Scientist: The target is an antirestriction protein from Pseudomonadota: MTQATLTEARLVPDNERLAFLPKHFGPRLMLRGEISIYGWLDRLAKDYRGGYWHYYEIPNGFYMAPADYETLHIVWPMNWCDRTMSADAVGIVATLYVLCELCSQYRSDDLAEKYHALRDFAREHAEANAIFAAID

The starting binder is a nanobody, numbered sequentially along its chain: QVQLVESGGGLVRTGGSLRLSCAASGSISAIHPRKWYRQAPGLQREWIATIKRSGRTKYASSVEGRFTGSRENEETVYLYLNNLEPEDTAVYYCEVFSILDMRSYWGQGTQVTVSS

The two are predicted to dock like this:
Amino acid sequence: MTQATLTEARLVPDNERLAFLPKHFGPRLMLRGEISIYGWLDRLAKDYRGGYWHYYEIPNGFYMAPADYETLHIVWPMNWCDRTMSADAVGIVATLYVLCELCSQYRSDDLAEKYHALRDFAREHAEANAIFAAID
Amino acid sequence: QVQLVESGGGLVRTGGSLRLSCAASGSISAIHPRKWYRQAPGLQREWIATIKRSGRTKYASSVEGRFTGSRENEETVYLYLNNLEPEDTAVYYCEVFSILDMRSYWGQGTQVTVSS
């Protein structure tokens, strides 16, 4: 590897989960953020049937990913996306859509910064090509 | 609350070329890929091209090789129409999908007429 070690996401342990959504979405938007990410995954993933979600901290941001799946099948007709990705990558895609939506709707500079931080993280992800195709 | 304005249509001879523009304004930060459609008189509207956020493109088989889409920035895309034939005569529309209200927005259209 010609770069320093890859930046890894930190899985948020159970005893820190209560603080995660208010930390990142703020107390005003935390419920909207949670509902939106489930809604986005319902739209995108043909084989998603609910379940537990992992929370991840990354440099200057976060993402959430469904925990009960190895892979999910993403179909988004608006950009011709039809591919299977790891649940981790799918979580990153869904979180990016949520951040794009909410930072625009609420004109939030904080959520916009977290959107860009997650995009930067995703560029180094093993499935970067699939992730960026899905949000294209 | 997205507005789209097409321009660049006109009258050209068979074999000629035109450049169409589609400019978006309003709440454009949450819009998805720009699409081009055309509608000849008495016919159904036909999808012809998609220009994604990255600038990557996809074409209908009826125009592939002759039409080229490009993206200038988040607001503006182009469609280059080359080797035009009378069958390309139509009103050309651009369309975008907004994730804020989960619906499409359309421009007013620009007329392209190809004469023999």

Colleague: All structures and outcomes here are computed predictions, not measurements.

Scientist: What happens in the first trial, with the binder's isoleucine 99 to asparagine?

Colleague: Ile99, in CDR3, rests against the target's Trp40, Cys100 and Glu101. Predicted affinity is lower after the edit, so the starting design remains the running best. No reliable pose emerges, but a polar amide probably suits this largely hydrophobic patch poorly.

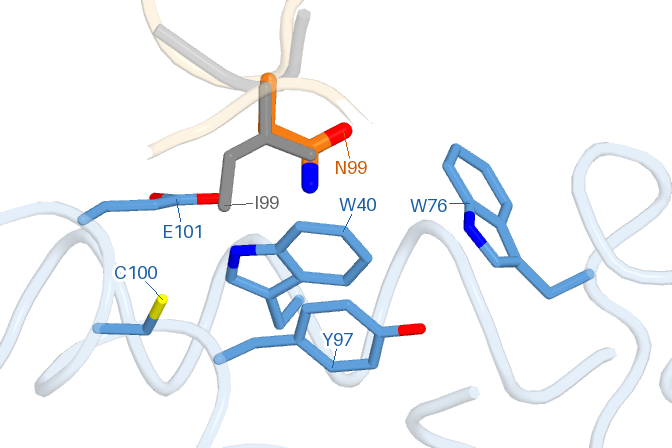
Isoleucine 99 to asparagine near target Trp40, Cys100 and Glu101, with the old side chain gray, the new one orange and target residues blue. The close-ups each come from a single predicted structure, whose polar contacts are dashed; some don't hold up in repeat predictions, and the text doesn't count them.

Scientist: What about serine 29 to arginine, lysine 52 to arginine and phenylalanine 97 to leucine?

Colleague: CDR1's Ser29 hydrogen-bonds to target Ser104, CDR2's Lys52 meets target Asn79 and Asp136, and CDR3's Phe97 touches target Trp76 and Met78. The combination ranks far worse. It cannot be placed with confidence, and no single edit can be blamed.

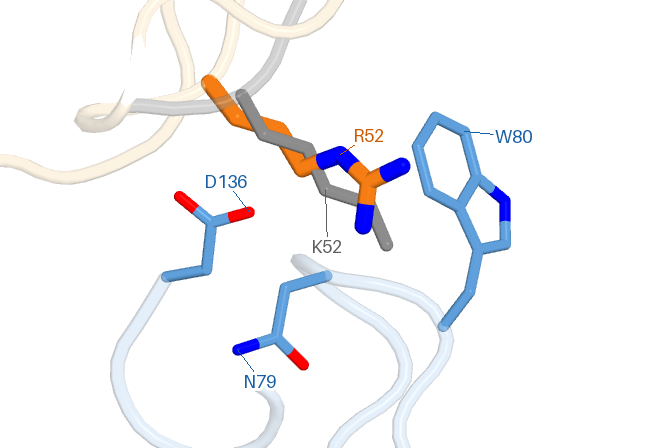
Lysine 52 to arginine beside target Asn79, Trp80 and Asp136.

Scientist: And isoleucine 99 to phenylalanine?

Colleague: This again replaces the side chain against target Trp40, Cys100 and Glu101. Predicted affinity increases greatly, making this the running best. In a shifted pose, Phe99 nestles among target Trp40, Leu44, Trp76 and Tyr97, while its backbone hydrogen-bonds to Ser36 and Glu101. The larger ring probably fills this aromatic pocket better. Elsewhere, binder Ile31 gains contact with target Tyr97, and binder Ser29 loses its hydrogen bond.

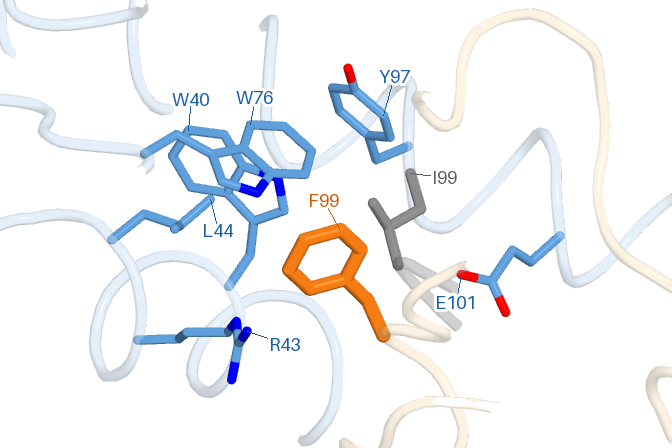
Isoleucine 99 to phenylalanine among target Trp40, Leu44, Trp76 and Tyr97, with the old binder laid onto the new pose.

Scientist: With Phe99 carried forward, how does arginine 56 to asparagine fare?

Colleague: Arg56, in CDR2, forms a salt bridge with target Asp136. The variant comes out far behind in the prediction. The shorter, neutral asparagine only grazes Asp136. Losing the charge pair may matter in this design, though that need not make arginine indispensable.

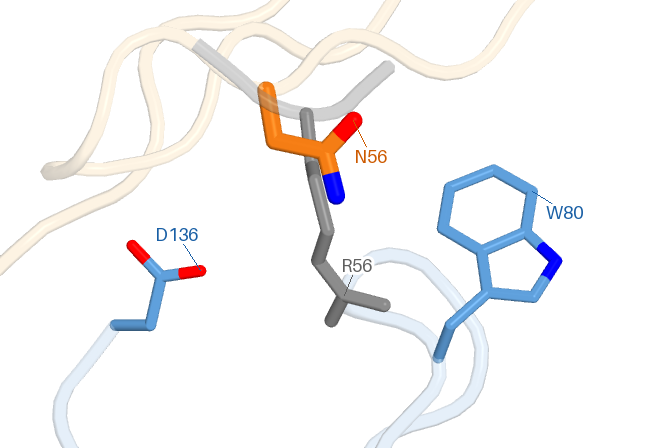
Arginine 56 to asparagine near target Trp80 and Asp136.

Scientist: What of serine 29 to threonine, proline 33 to glycine and serine 54 to valine?

Colleague: In CDR1, Ser29 now brushes target Cys100 and Pro33 leans on target Trp76 and Asn79. CDR2's Ser54 hydrogen-bonds to target Asp136 through both backbone and side chain. Predicted affinity is much lower, with no dependable pose. Losing proline's rigidity or the hydroxyl at binder position 54 could contribute, but the trial doesn't separate them.

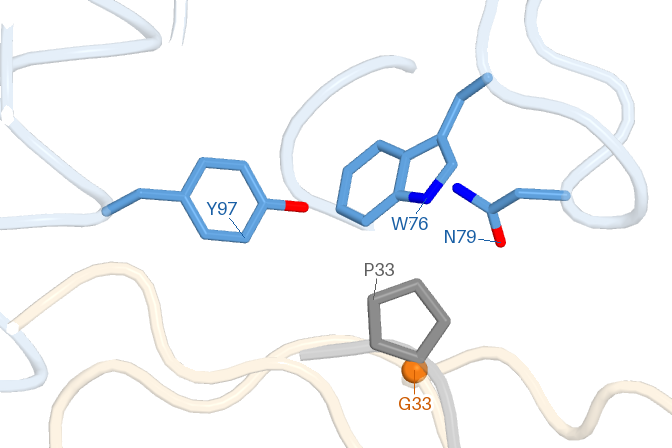
Proline 33 to glycine near target Trp76, Asn79 and Tyr97, with the variant laid onto the earlier pose.

Scientist: How about serine 29 to glycine, lysine 35 to glycine and leucine 100 to isoleucine?

Colleague: Ser29 has that faint contact with target Cys100, CDR1's Lys35 lies against target Met78, and CDR3's Leu100 touches target Arg32, Glu101, Leu102 and Gln105. This set ranks better, and all three edits join the running best. Binder Gly29 makes little contact and Gly35 nothing steady. Ile100 keeps those target neighbors except Gln105 and adds a backbone hydrogen bond to Glu101, while binder Thr50 settles against target Met78. The gain may reflect repacking, but no edit can take sole credit.

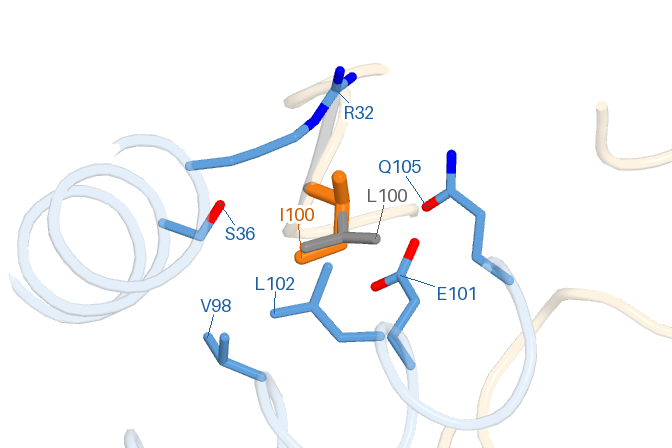
Leucine 100 to isoleucine beside target Arg32, Glu101, Leu102 and Gln105.

Scientist: From there, what does phenylalanine 99 to leucine do?

Colleague: Phe99 occupies the target pocket of Trp40, Leu44, Trp76 and Tyr97. Predicted affinity decreases sharply. Leucine still touches the aromatic residues but no longer reaches Leu44, suggesting that the pocket rewards a large, flat ring beyond mere hydrophobicity.

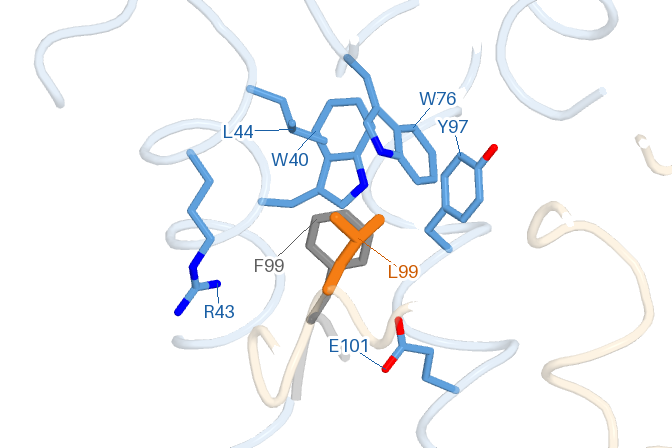
Phenylalanine 99 to leucine among target Trp40, Leu44, Trp76 and Tyr97.

Scientist: And isoleucine 31 to valine, arginine 56 to tyrosine and methionine 102 to glutamine?

Colleague: CDR1's Ile31 sits against target Leu96, Tyr97, Cys100 and Ile135. Arg56 meets target Trp80 and Asp136, and CDR3's Met102 meets target Gly39 and Arg43. The variant underperforms in silico. Valine loses target Leu96 and Ile135, tyrosine forms no salt bridge, and glutamine only skims the surface. Any of these losses could be responsible.

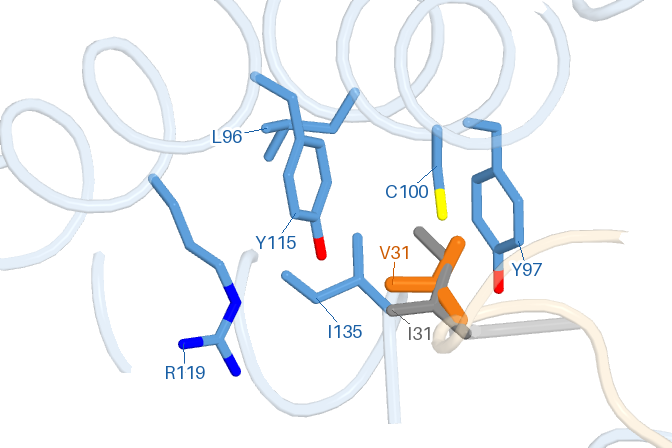
Isoleucine 31 to valine near target Leu96, Tyr97, Cys100 and Ile135.

Scientist: Suppose isoleucine 31 to valine comes with isoleucine 28 to tyrosine and serine 98 to aspartate?

Colleague: Ile31 covers that same hydrophobic patch, while CDR1's Ile28 touches target Glu101 and CDR3's Ser98 hydrogen-bonds to it. This ranks worse. The pose shifts, and Tyr28 finds a broad target surface including Cys103, Ser104 and Arg107. However, Asp98 puts a negative charge beside target Glu101, and binder His32 loses its hydrogen bond there. Repulsion may outweigh the new packing, though its effect isn't isolated.

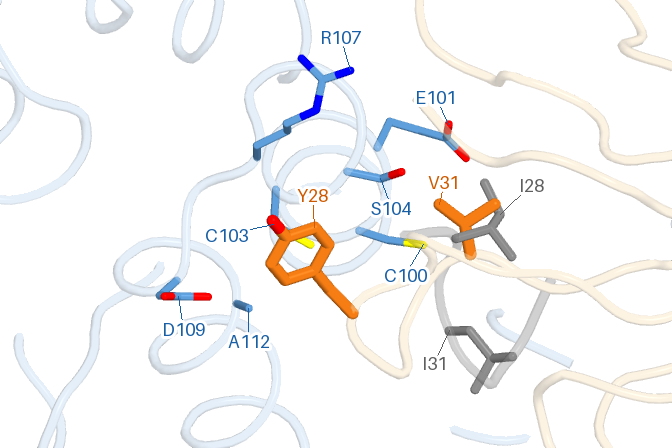
Isoleucine 31 to valine and isoleucine 28 to tyrosine near target Cys100, Glu101, Ser104 and Arg107, with the old binder laid onto the new pose.

Scientist: What about glycine 29 to valine, isoleucine 31 to valine and histidine 32 to aspartate?

Colleague: All lie in CDR1. Gly29 grazes target Cys100 and Glu101, Ile31 covers its patch, and His32 touches target Tyr97 and hydrogen-bonds to Glu101. Predicted affinity is lower. Val29 gains packing against target Glu101, but Val31 keeps hardly any contact, and Asp32 brings a like charge near that glutamate. Reduced packing and repulsion are both plausible causes.

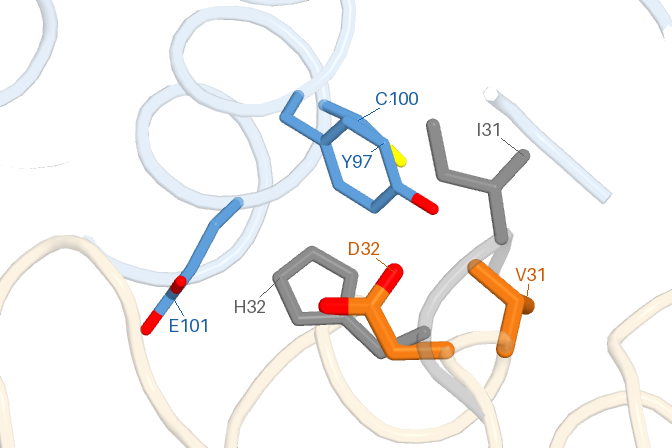
Isoleucine 31 to valine and histidine 32 to aspartate near target Tyr97, Cys100 and Glu101, with the old binder laid onto the new pose.

Scientist: How does threonine 57 to leucine fare?

Colleague: Thr57, in CDR2, only just reaches target Trp80. The edit comes out behind in the prediction. Leucine makes no lasting contact, binder Ile31 loses target Tyr97 and Ile135, and binder Arg56 loses target Trp80. The local contacts don't explain this, so the effect may be indirect.

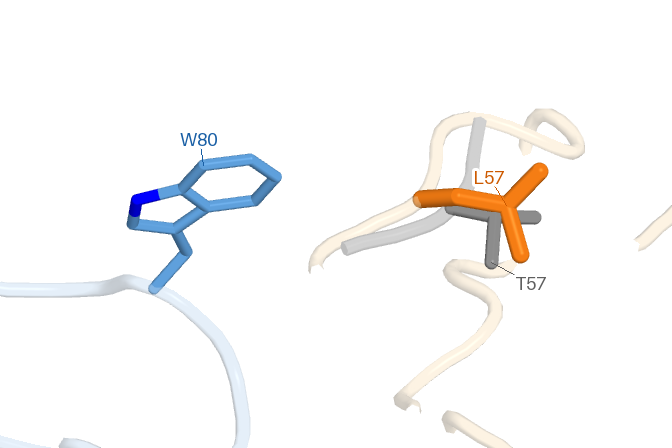
Threonine 57 to leucine beside target Trp80.

Scientist: And lysine 52 to serine, serine 54 to histidine and isoleucine 100 to asparagine?

Colleague: Lys52 hydrogen-bonds to the backbone of target Asn79 and touches Trp80 and Asp136. Ser54 bonds to target Asp136, and Ile100 lies against target Arg32, Glu101 and Leu102. The set ranks far worse and yields no trustworthy pose. Disturbing CDR2's hydrogen bonds and CDR3's packing together may remove too much support.

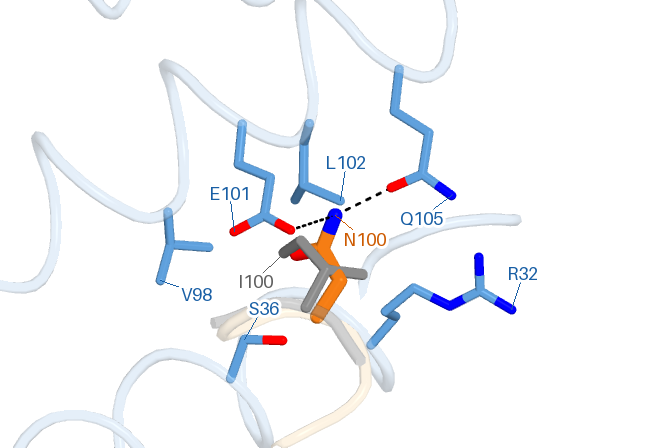
Isoleucine 100 to asparagine near target Arg32, Glu101 and Leu102.

Scientist: What comes of glycine 26 to arginine, arginine 56 to alanine and lysine 58 to proline?

Colleague: CDR1's Gly26 brushes target Ser104. In CDR2, Arg56 and Lys58 both touch target Trp80, the former also pairing with Asp136 and the latter bonding to the backbone of Pro77. The variant outperforms the running best in silico, so all three edits carry forward. Arg26 rests on target Gln105, Pro58 stays against target Trp80, and Ala56 has no stable contact. The salt bridge is therefore dispensable here. The other edits may compensate, or alanine may be better tolerated than asparagine.

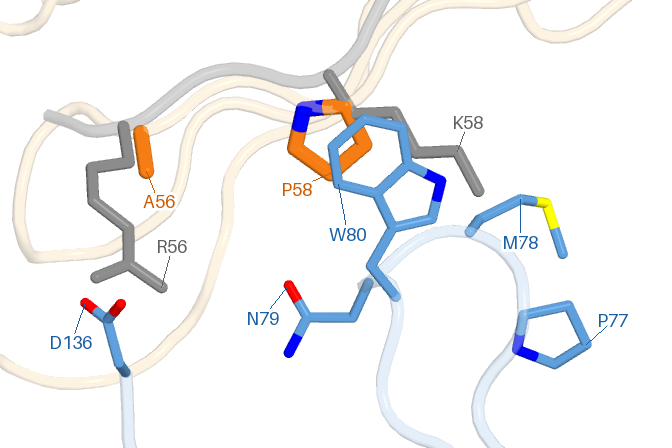
Lysine 58 to proline and arginine 56 to alanine near target Pro77, Trp80 and Asp136.

Scientist: On that design, what does isoleucine 28 to glycine do?

Colleague: Ile28 leans on target Glu101. Predicted affinity decreases steeply. Glycine holds no contact, the pose shifts, binder Arg26 leaves target Gln105, and binder Ile31 leaves target Leu96 and Tyr97. The isoleucine probably helps hold CDR1 in shape, which flexible glycine would do poorly.

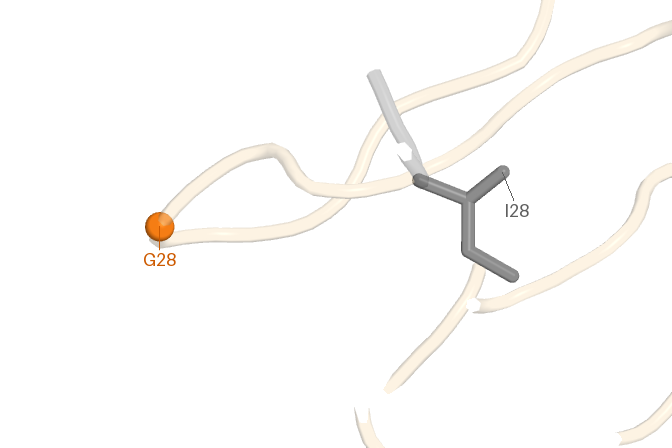
Isoleucine 28 to glycine, with the old binder laid onto the new pose.

Scientist: And phenylalanine 99 to aspartate?

Colleague: The ring is still among target Trp40, Leu44, Trp76 and Tyr97. Its replacement comes out far behind in the prediction. The pose is uncertain, but burying a small, charged group in a hydrophobic pocket near target Glu101 is likely costly.

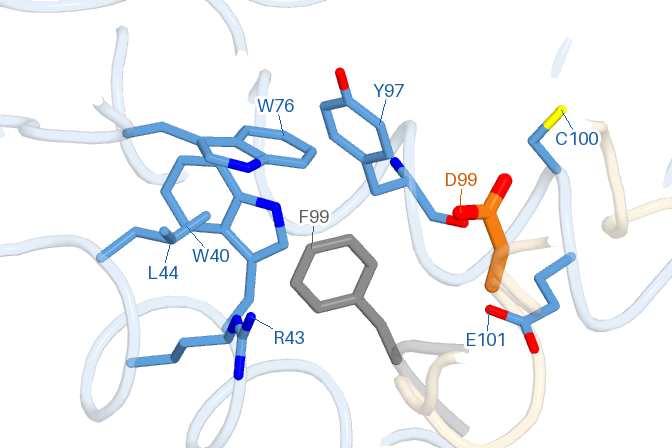
Phenylalanine 99 to aspartate among target Trp40, Leu44, Trp76 and Tyr97, with the variant laid onto the earlier pose.

Scientist: What about serine 27 to asparagine, isoleucine 28 to leucine and phenylalanine 99 to asparagine?

Colleague: The backbone of CDR1's Ser27 hydrogen-bonds to target Ser104, Ile28 touches target Glu101, and Phe99 fills the pocket. Predicted affinity is far lower, without a reliable placement. Given the single edits at binder position 99, losing the ring is the likeliest cause, although the others may contribute.

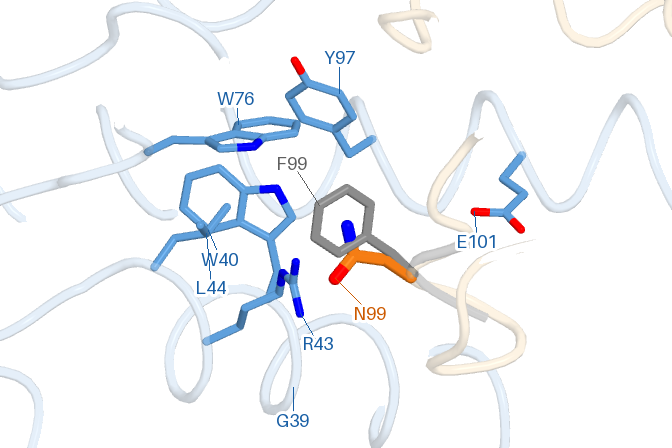
Phenylalanine 99 to asparagine near target Trp40, Trp76 and Tyr97, with the variant laid onto the earlier pose.

Scientist: How do isoleucine 28 to tyrosine, proline 58 to glutamate and serine 98 to arginine fare?

Colleague: Ile28 and Ser98 both engage target Glu101, and Pro58 lies on target Trp80. The variant underperforms in silico by a wide margin. Arginine could in principle pair with the target's glutamate, but with no credible pose, the cause remains open.

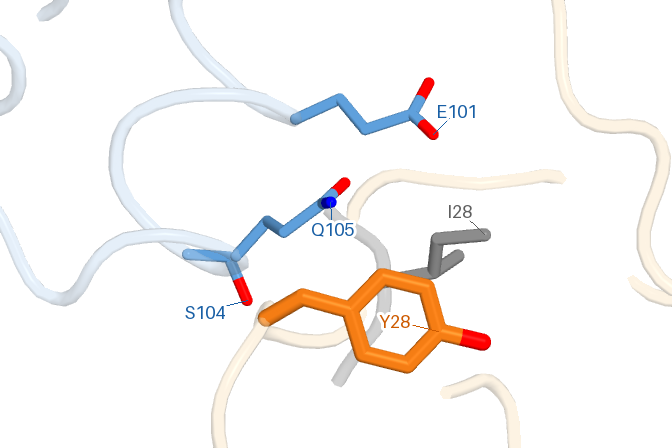
Isoleucine 28 to tyrosine near target Glu101, Ser104 and Gln105, with the variant laid onto the earlier pose.

Scientist: And isoleucine 100 to arginine?

Colleague: Ile100 sits against target Arg32, Glu101 and Leu102. The edit ranks far worse. Arginine keeps the backbone bond to target Glu101, but loses Leu102 and brings positive charge close to Arg32. Some CDR1 contacts disappear too. Repulsion and poorer hydrophobic packing probably combine.

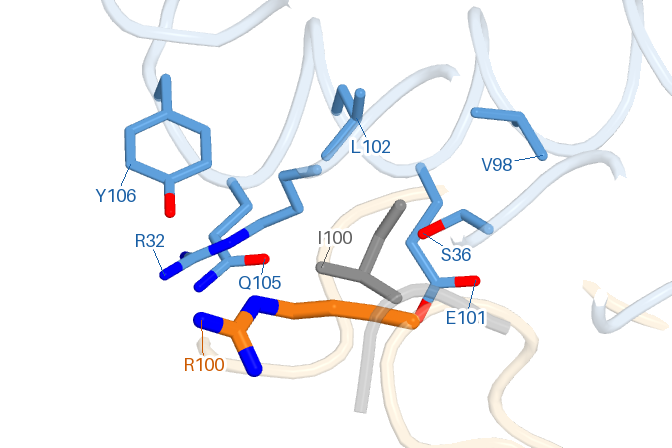
Isoleucine 100 to arginine beside target Arg32, Glu101 and Leu102.

Scientist: Which design is best overall?

Colleague: It combines glycine 26 to arginine, serine 29 to glycine, lysine 35 to glycine, arginine 56 to alanine, lysine 58 to proline, isoleucine 99 to phenylalanine and leucine 100 to isoleucine. Its predicted affinity is far higher than the starting design's, and its interface is modelled with confidence.

Its sequence is: QVQLVESGGGLVRTGGSLRLSCAASRSIGAIHPRGWYRQAPGLQREWIATIKRSGATPYASSVEGRFTGSRENEETVYLYLNNLEPEDTAVYYCEVFSFIDMRSYWGQGTQVTVSS

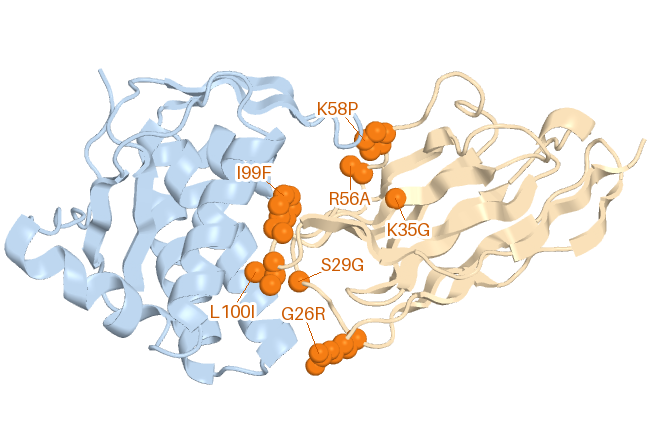
The whole final complex, with the target pale blue, the binder pale orange and side chains that differ from the start as orange spheres.

Scientist: So what does this target want from a binder?

Colleague: Most clearly, the predictions favor an aromatic ring at binder position 99, in the pocket of target Trp40, Leu44, Trp76 and Tyr97. They also favor hydrophobic side chains at binder positions 28 and 100. Combined edits give less certain support for keeping binder Ile31 on its hydrophobic patch, binder His32 and Ser98 as hydrogen-bond partners for target Glu101, and binder Lys52 and Ser54 as partners for target Asn79 and Asp136.

On the binder, the predictions disfavor smaller or polar residues at 99, glycine at 28 and positive charge at 100, beside target Arg32. Acidic side chains next to target Glu101 are probably best avoided too.